Designing a minibinder for a bacterial cyclophilin-like protein

Our target is a bacterial protein containing a cyclophilin-like domain. The site we care about spreads mostly across strands and loops, where aromatic side chains lie among charged ones.

Here is the target: MFKPALLALASLAAVPFWSISADTGGIKVKITTGNQVMTATFYNNATTRELISRFPLTLPMEDLYNREMCYRFPEALPANELQTSGYEVGDIVYWAPRHSFVIMYEQNGERISNLQKIGRIHSGVGVFRHTGNADVTFEVAN

And here is our starting design, a 64-residue minibinder: MMTKKERHKEKARKAVVLLKKQIKLLKKEREKERKEKGKASPETEHAIAGNESELKRTLNYLKP

Backbone model:
């Protein structure tokens, strides 16, 4: 049985980018705010597929809790791997109760319920300690 | 003078006030729906639960 070649792995052959995730260990995402550029890897799940289908996105993110940049979608995203967990600095997550798309730039030890893991920024997330509220652009990286 | 942490604590205190007001309004809407329609809408229940979750997290952030 042949799977979509470029990005193949083991899923229903519904979309090409799903195969990319399996072959590359995730989808590379470019994150830009002001003159700062970061790269991240997005995992392969229902939430990330929905997010990537909307890229490129520029989101007005709010700096909250001395810990996170947050944008709340008007409608819930699909999320089928919700869990209660801690997080690491650099994590990108979706918090379902308020439709929240979150970049974690500081560790405060909180365990969070209803959390869908999205991805992880490889380096440079510390810039958000100093930006305040900011527009953040997300796009598939080459 | 005021640090980022202090500014965010003040923002959180203001958010607690607004969240409590919003929850109160949503609970009044839920009561109205129960009286008029026999049950609360799923949308109103979801909004109450989400705002209550946010309130709990905001209060936890404010703990000394």
């Amino acid at each position: 049985m042949f799977k979509p070649a470029l990005l193949a792995l083991a899923s229903l052959a519904a979309v090409p980018f799903w195969s990319i995730s399996a072959d590359t260990g995730g989808i590379k995402v470019k994150i830009t705010t002001g003159n700062q550029v970061m790269t991240a890897t997005f995992y392969n799940n229902a939430t990330t597929r929905e997010l990537i289908s909307r890229f490129p996105l520029t989101l007005p993110m709010e700096d909250l809790y001395n810990r996170e940049m947050c944008y709340r979608f008007p409608e819930a995203l699909p999320a089928n791997e919700l869990q209660t967990s801690g997080y690491e600095v650099g994590d990108i997550v979706y918090w379902a109760p308020r439709h929240s798309f979150v970049i974690m730039y500081e560790q405060n030890g909180e365990r969070i319920s209803n959390l869908q893991k999205i991805g992880r920024i490889h380096s440079g997330v510390g810039v958000f300690r100093h930006t305040g509220n900011a527009d953040v652009t997300f796009e598939v990286a080459n | 003078m005021m640090t980022k942490k202090e500014r965010h604590k003040e923002k959180a205190r203001k958010a607690v006030v607004l969240l409590k007001k919003q929850i109160k309004l949503l609970k009044k809407e839920r009561e109205k729906e129960r009286k008029e329609k026999g049950k609360a809408s799923p949308e109103t229940e979801h909004a109450i639960a989400g705002n209550e979750s946010e309130l709990k997290r905001t209060l936890n952030y404010l703990k000394p």

The binder's first helix meets the target around Asp63 and Asn66, while its second lies against the target's Tyr65, Arg72 and Trp95. None of these binders has been made or tested, so every structure and binding effect is a prediction. We compare each candidate with the best design so far, which we call the reference, and carry mutations forward only when they improve on it.

1. We begin on the binder's second helix with Arg57Lys. The arginine forms salt bridges with the target's Glu68 and Glu110, rests against Trp95, and sits near the similarly charged Arg67. Introduced into the reference, Arg57Lys produces a large predicted loss in binding. No reliable bound arrangement emerges. Since lysine is also positive, charge alone is apparently not enough here.

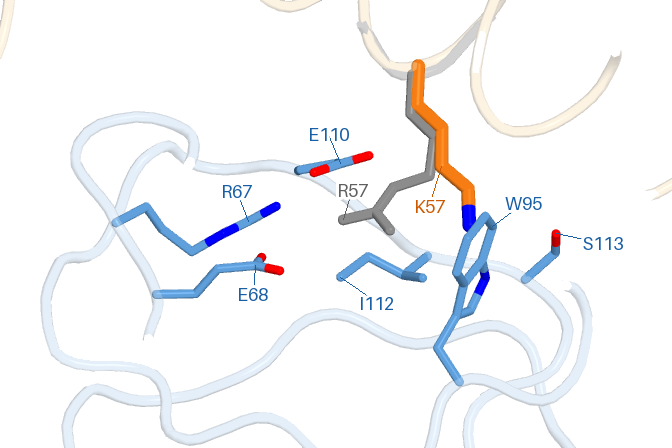
Arg57Lys is overlaid on the reference, with the old side chain gray, the new one orange, and target residues including Glu68, Trp95 and Glu110 blue. These views use one predicted model apiece and draw its polar contacts as dashes; the description keeps to bonds found in a majority of the models.

2. Now take Leu19Lys with Glu54Ser. Leu19, on the first helix, just grazes the target's Arg98. Glu54, on the second, hydrogen-bonds to the target's Tyr65, pairs with Arg72 and lies against Trp95. The combination is likely a major setback. The binder cannot be placed with confidence. Losing the glutamate's interactions is a plausible cause, but we cannot separate the two mutations.

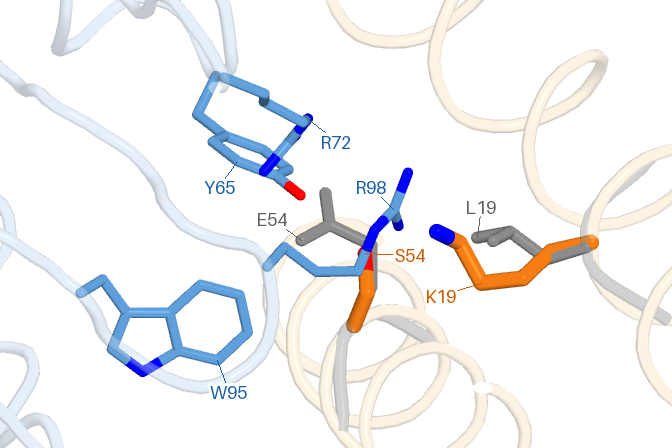
Leu19Lys and Glu54Ser are overlaid near the target's Tyr65, Arg72, Trp95 and Arg98.

3. Arg57Glu reverses the charge of the side chain that bridges to the target's Glu68 and Glu110. The mutation is predicted to compromise affinity severely. We have no dependable complex to inspect, but an acid facing those two acids would probably be repelled.

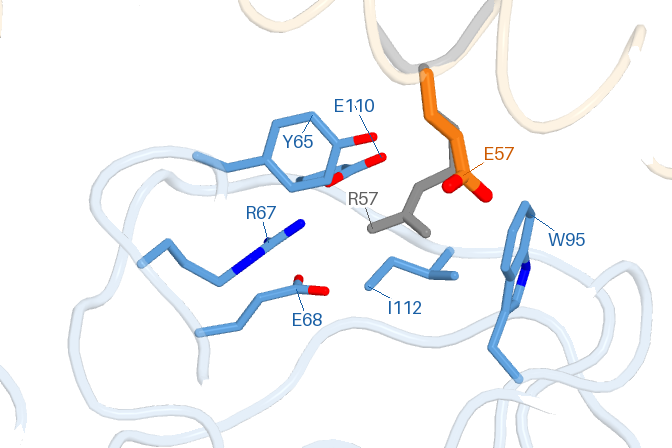
Arg57Glu is overlaid near the target's Arg67, Glu68, Trp95 and Glu110.

4. Toward the end of the second helix, Tyr61Ser replaces a ring that leans on the target's Tyr65. We get a large loss in computed binding, and the binder's position becomes uncertain. Serine keeps a hydroxyl, but presumably offers too little surface to cover the target's ring.

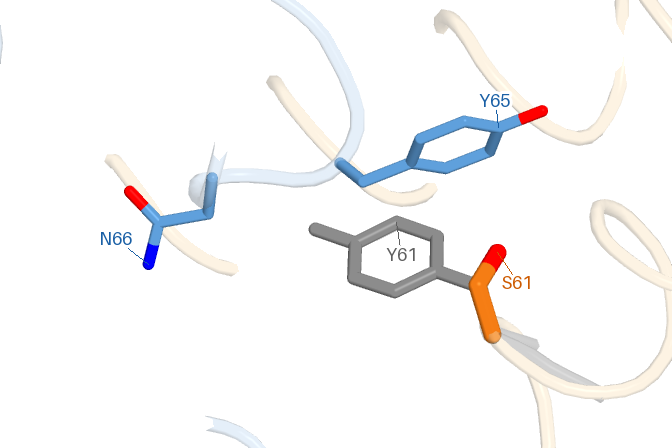
Tyr61Ser is overlaid beside the target's Tyr65 and Asn66.

5. Tyr61Glu puts a flexible, charged side chain at that same contact with the target's Tyr65. This is likely a serious setback. No convincing complex results, and I would infer that a carboxylate, which prefers water, substitutes poorly for an aromatic face.

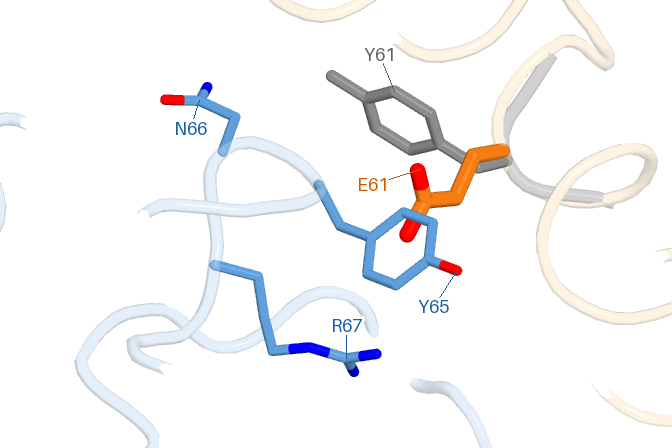
Tyr61Glu is overlaid beside the target's Tyr65, Asn66 and Arg67.

6. Glu54Gln turns an acid into an amide of nearly the same shape, where the binder touches the target's Tyr65, Arg72 and Trp95. The mutation sharply compromises predicted affinity, leaving no trustworthy pose. Glutamine can still hydrogen-bond but cannot form a salt bridge, which suggests that the negative charge opposite Arg72 matters.

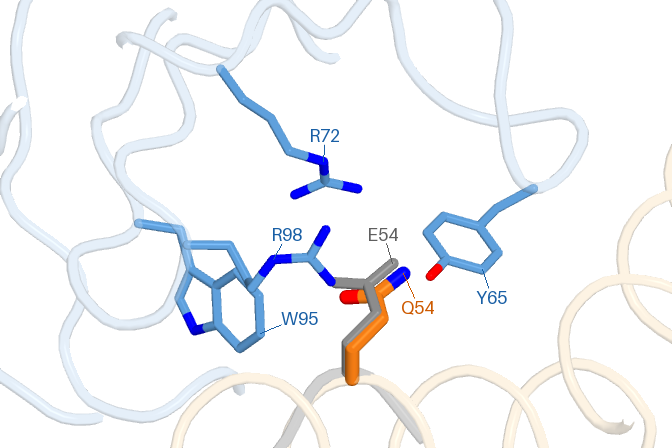
Glu54Gln is overlaid among the target's Tyr65, Arg72, Trp95 and Arg98.

7. This candidate combines His8Tyr and Glu54Ile. His8, on the first helix, nestles against the target's Asp63, Leu64 and Asn66 and hydrogen-bonds to the Asn66 backbone, while Glu54 pairs with the target's Arg72. Together they produce a large predicted loss in binding, with no clear placement. Isoleucine cannot keep the salt bridge, which may be explanation enough, so the effect of the tyrosine remains unknown.

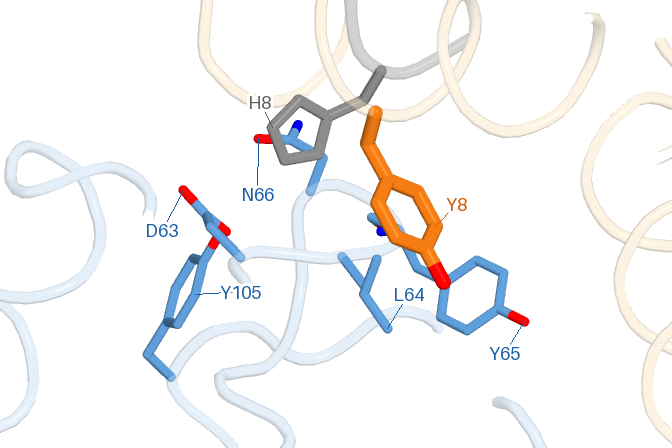
His8Tyr is overlaid near the target's Asp63, Leu64 and Asn66.

8. Leu19Met exchanges one hydrophobic side chain for another, at a position that only brushes the target's Arg98. It is likely a wash, and we keep the reference. Methionine makes no lasting contact with the target, so there seems to be little gained or lost.

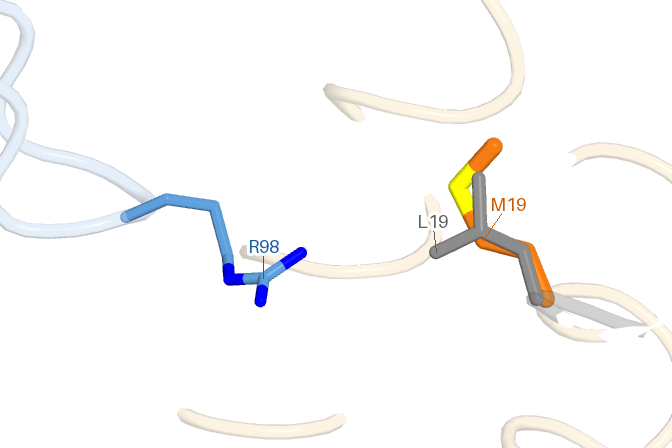
Leu19Met appears with the target's Arg98.

9. Arg57Tyr offers a ring in place of the arginine that lies on the target's Trp95 and reaches Glu68 and Glu110. The mutation is expected to compromise affinity badly. The bound geometry is unresolved, but perhaps a rigid ring cannot follow the path a flexible chain takes across Trp95.

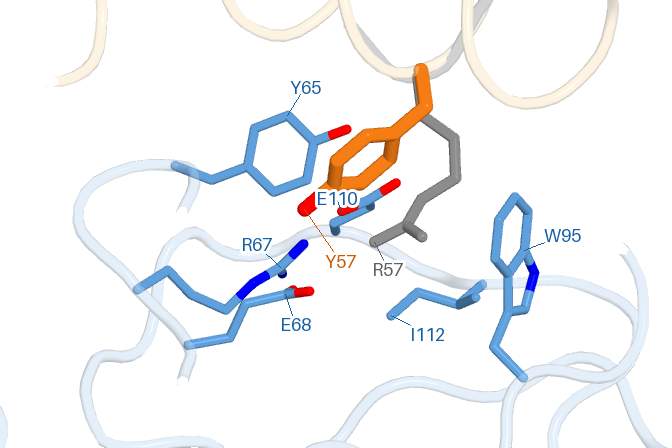
Arg57Tyr is overlaid near the target's Tyr65, Glu68, Trp95 and Glu110.

10. What about a larger ring? Arg57Trp replaces the same salt bridges and contact with the target's Trp95 with an indole. In the reference, it produces a loss in predicted binding, though a less drastic one than tyrosine. The pose is again doubtful. The broader hydrophobic surface may partly offset an awkward shape.

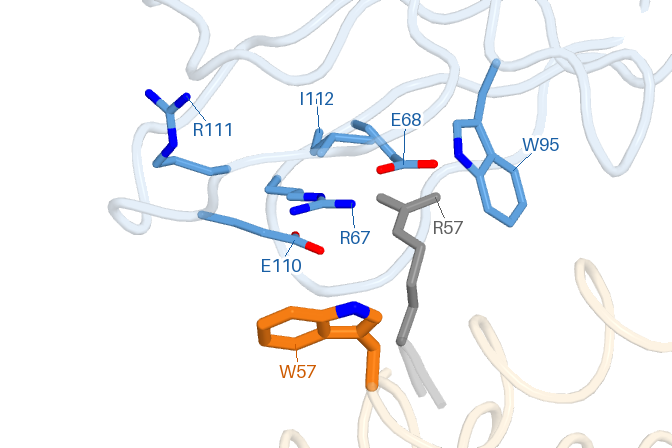
Arg57Trp appears with the target's Glu68, Trp95, Glu110 and Ile112.

11. Next come Lys11Met and Glu54Lys. Lys11, on the first helix, hydrogen-bonds to the backbone of the target's Asp63, and Glu54 engages the target's Tyr65, Arg72 and Trp95. The pair is likely a major setback, and yields no credible complex. Methionine cannot donate that hydrogen bond, and lysine would face the positive Arg72, so either could contribute.

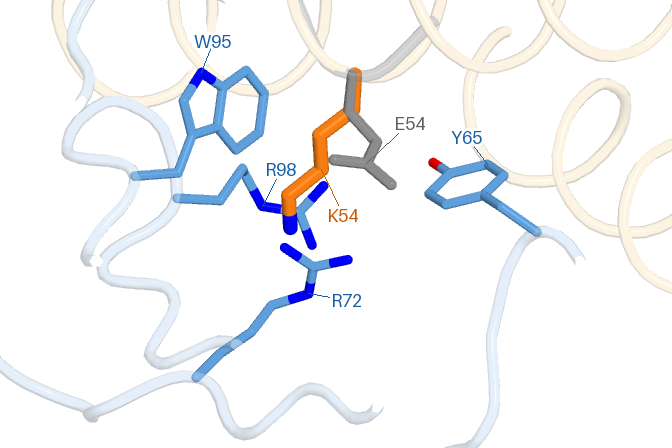
Glu54Lys is overlaid among the target's Tyr65, Arg72, Trp95 and Arg98.

12. Arg57Ser puts a small polar residue where arginine spans the target's Trp95, Glu68 and Glu110. The mutation greatly compromises modelled affinity, and we cannot say where the binder sits. Serine probably gives up both packing and salt bridges with nothing in return.

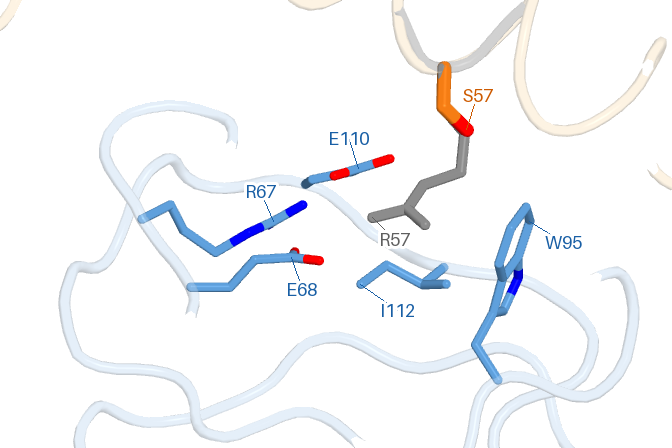
Arg57Ser is overlaid near the target's Glu68, Trp95 and Glu110.

13. Tyr61His keeps an aromatic ring at the position that rests on the target's Tyr65. Introduced into the reference, it produces a large predicted loss in binding, without a reliable pose. Histidine is smaller and more polar than tyrosine. Taken with serine and glutamate, it suggests that this contact needs a broad, largely nonpolar face.

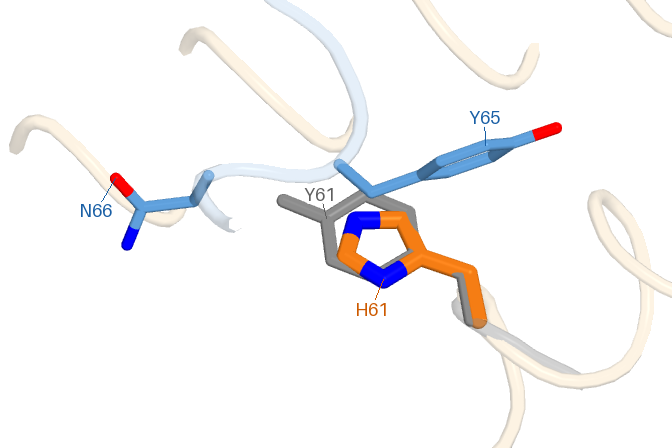
Tyr61His is overlaid beside the target's Tyr65 and Asn66.

14. Lys5Glu reverses a charge early in the first helix, where the lysine makes only glancing contact with the target's Asn66. It is likely an improvement, and this candidate becomes the reference. Glu5 now hydrogen-bonds to Asn66. A carboxylate can accept a hydrogen bond from an amide, as lysine's amino group cannot, and that plausibly explains the gain.

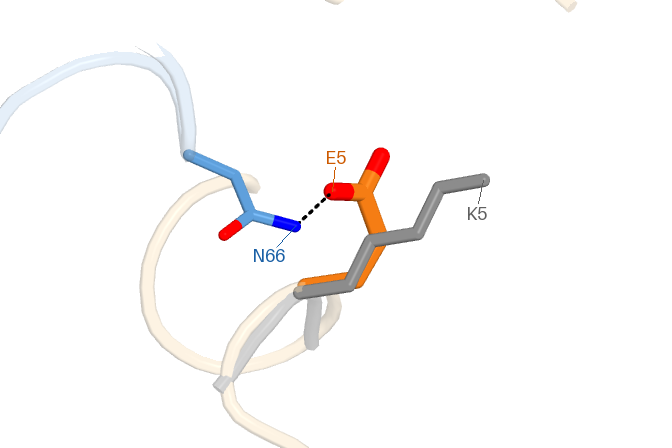
Lys5Glu appears with the target's Asn66.

15. Next door is Lys4Met. Lys4 forms a salt bridge with the target's Asp63, lies against Asn66, and hydrogen-bonds to Tyr105 and the Arg129 backbone. The mutation is predicted to compromise affinity severely, and no well-defined complex remains. Methionine has similar reach but lacks the charged tip, which appears to tie these separate stretches of the target to the binder.

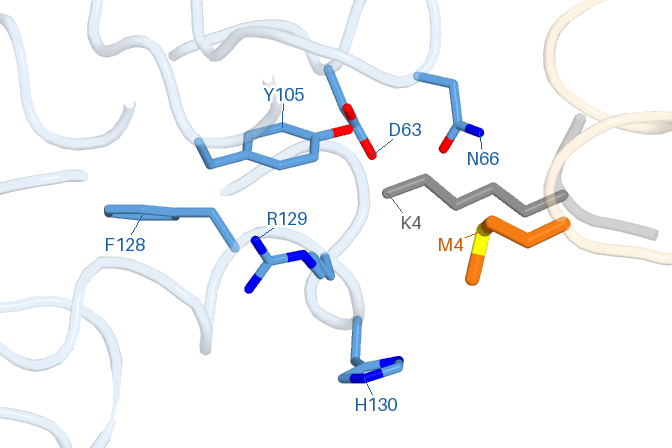
Lys4Met appears with the target's Asp63, Asn66, Tyr105 and Arg129.

16. Leu19Ile moves the branch point of the side chain that skims the target's Arg98. It produces a gain in predicted binding, so it joins Lys5Glu in the reference. Isoleucine itself has no persistent target contact. Elsewhere, the binder's Asn51 now touches and hydrogen-bonds to Arg98, while its Ser53 loses contact with the target's Pro97 and its Glu54 loses the hydrogen bond to Tyr65. The helices may settle differently, but the contacts do not clearly explain the gain.

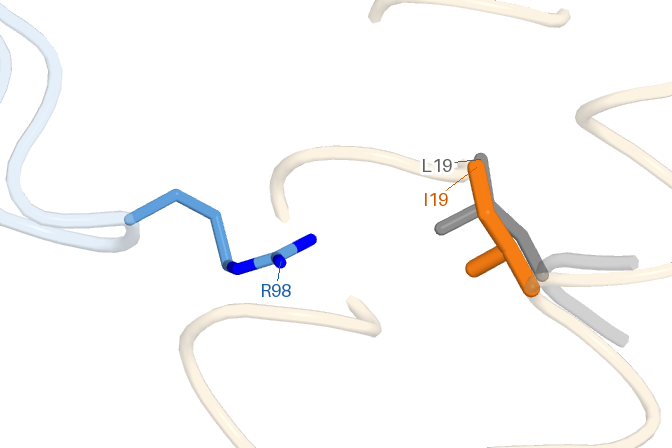
Leu19Ile appears with the target's Arg98.

17. Now consider Ala49Trp with Arg57Met, both on the second helix. Ala49 has no steady partner. Arg57 currently lies against the target's Trp95 and Ile112, pairs with Glu110 and sits near Arg67. The combination is likely an improvement, and both mutations enter the reference. Trp49 covers the target's Ala96, Pro97 and Asn114, and Met57 fits against Tyr65 and Trp95. The binder's His46 gains a hydrogen bond to the Pro97 backbone, and its Ser53 and Glu54 recover the contacts just lost. Meanwhile, the target's Arg98 loses its contacts with Asn51 and its packing against Glu54. Added nonpolar packing, with no like charge beside Arg67, may outweigh the missing salt bridge, but we cannot credit either mutation alone.

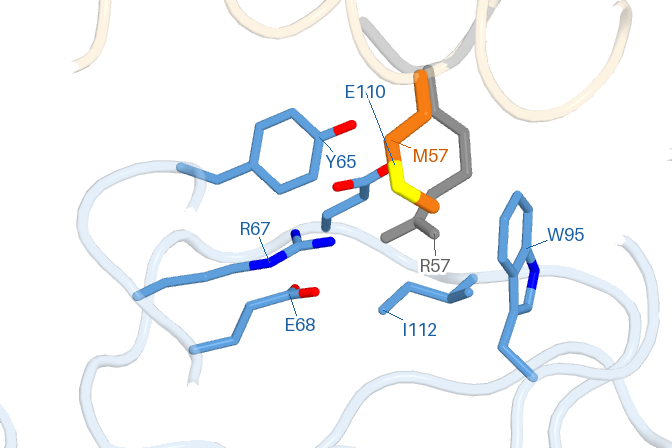
Arg57Met appears with the target's Tyr65, Arg67, Trp95 and Glu110.

18. This candidate pairs Lys4Met with Ser53Ala. Lys4 still holds the target's Asp63, Asn66, Tyr105 and Arg129, and Ser53, on the second helix, sits against the target's Trp95 and Pro97. The mutations compromise predicted affinity, so neither is kept. Ala53 preserves its packing, but Met4 hardly reaches Asn66 and Arg129. The binder's His8 loses a hydrogen bond to the target's Tyr65 backbone, although its His46 gains one to the Ala96 backbone and its Glu54 leans on Arg98. Since Lys4Met alone fared badly, it is the likelier cause.

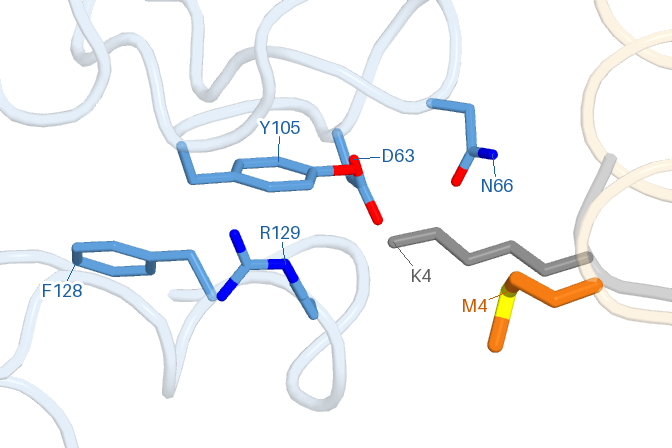
Lys4Met appears with the target's Asp63, Asn66, Tyr105 and Arg129.

19. Lys4Asn with Trp49His changes both the lysine paired with the target's Asp63 and the ring covering its Ala96, Pro97 and Asn114. Introduced into the reference, they produce a large predicted loss in binding. Asn4 hydrogen-bonds only to the target's Asn66, and His49 just skims Pro97 and Asn114. The binder's His8 loses its hold on Leu64 and the Tyr65 backbone, and its His46 lets go of the Pro97 backbone. Its Lys11 and Glu54 gain packing against the target's Glu62 and Arg98, respectively. Both replacements seem too short for their predecessors' jobs, and asparagine lacks the charge, though we cannot apportion the loss.

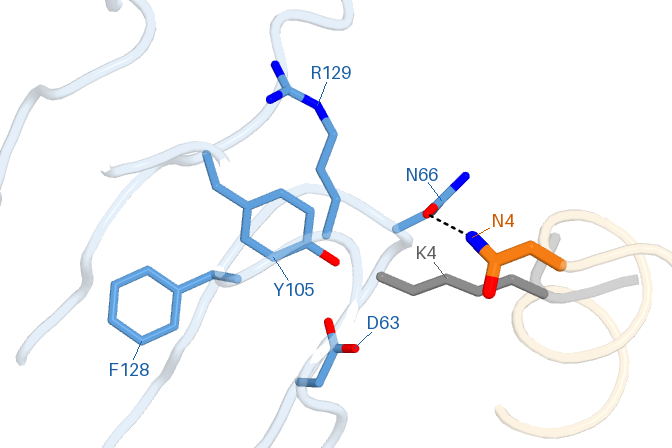
Lys4Asn appears with the target's Asp63, Asn66, Tyr105 and Arg129.

Our best design, then, is candidate 17, carrying Lys5Glu, Leu19Ile, Ala49Trp and Arg57Met. It is predicted to bind far better than the starting design, and its interface is modelled with confidence.

Here is its sequence: MMTKEERHKEKARKAVVLIKKQIKLLKKEREKERKEKGKASPETEHAIWGNESELKMTLNYLKP

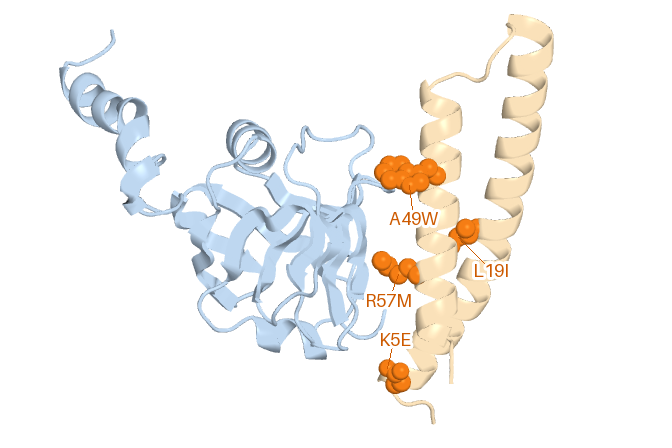
The whole final complex shows the target in pale blue, the binder in pale orange, and the side chains that differ from the start as orange spheres.

So what does this target want from a binder? On the first helix, the predictions favor lysine at position 4, long and positive, to reach the target's Asp63, Tyr105 and Arg129 backbone. They favor a hydrogen-bond acceptor, glutamate, at position 5 opposite Asn66. The binder's His8 and Lys11 hold the target's backbone, though neither is varied alone. Isoleucine is preferred at position 19, for reasons that seem indirect.

On the second helix, the predictions favor a negative glutamate at position 54, which pairs with the target's Arg72 and Arg98, and a broad tyrosine ring at 61 against its Tyr65. They also favor bulky tryptophan at 49, over the target's Pro97 loop, together with flexible, nonpolar methionine at 57, against Tyr65 and Trp95. The binder's His46, Ser53 and Thr58 complete that face.

They argue against removing the charge at binder position 4 or 54, putting a smaller or more polar residue at 61, and using a ring, an acid, serine or lysine at 57. Even conservative swaps such as Glu54Gln and Arg57Lys carry a large predicted cost, so this site appears to want both the charge and the shape of a side chain matched to its neighbors.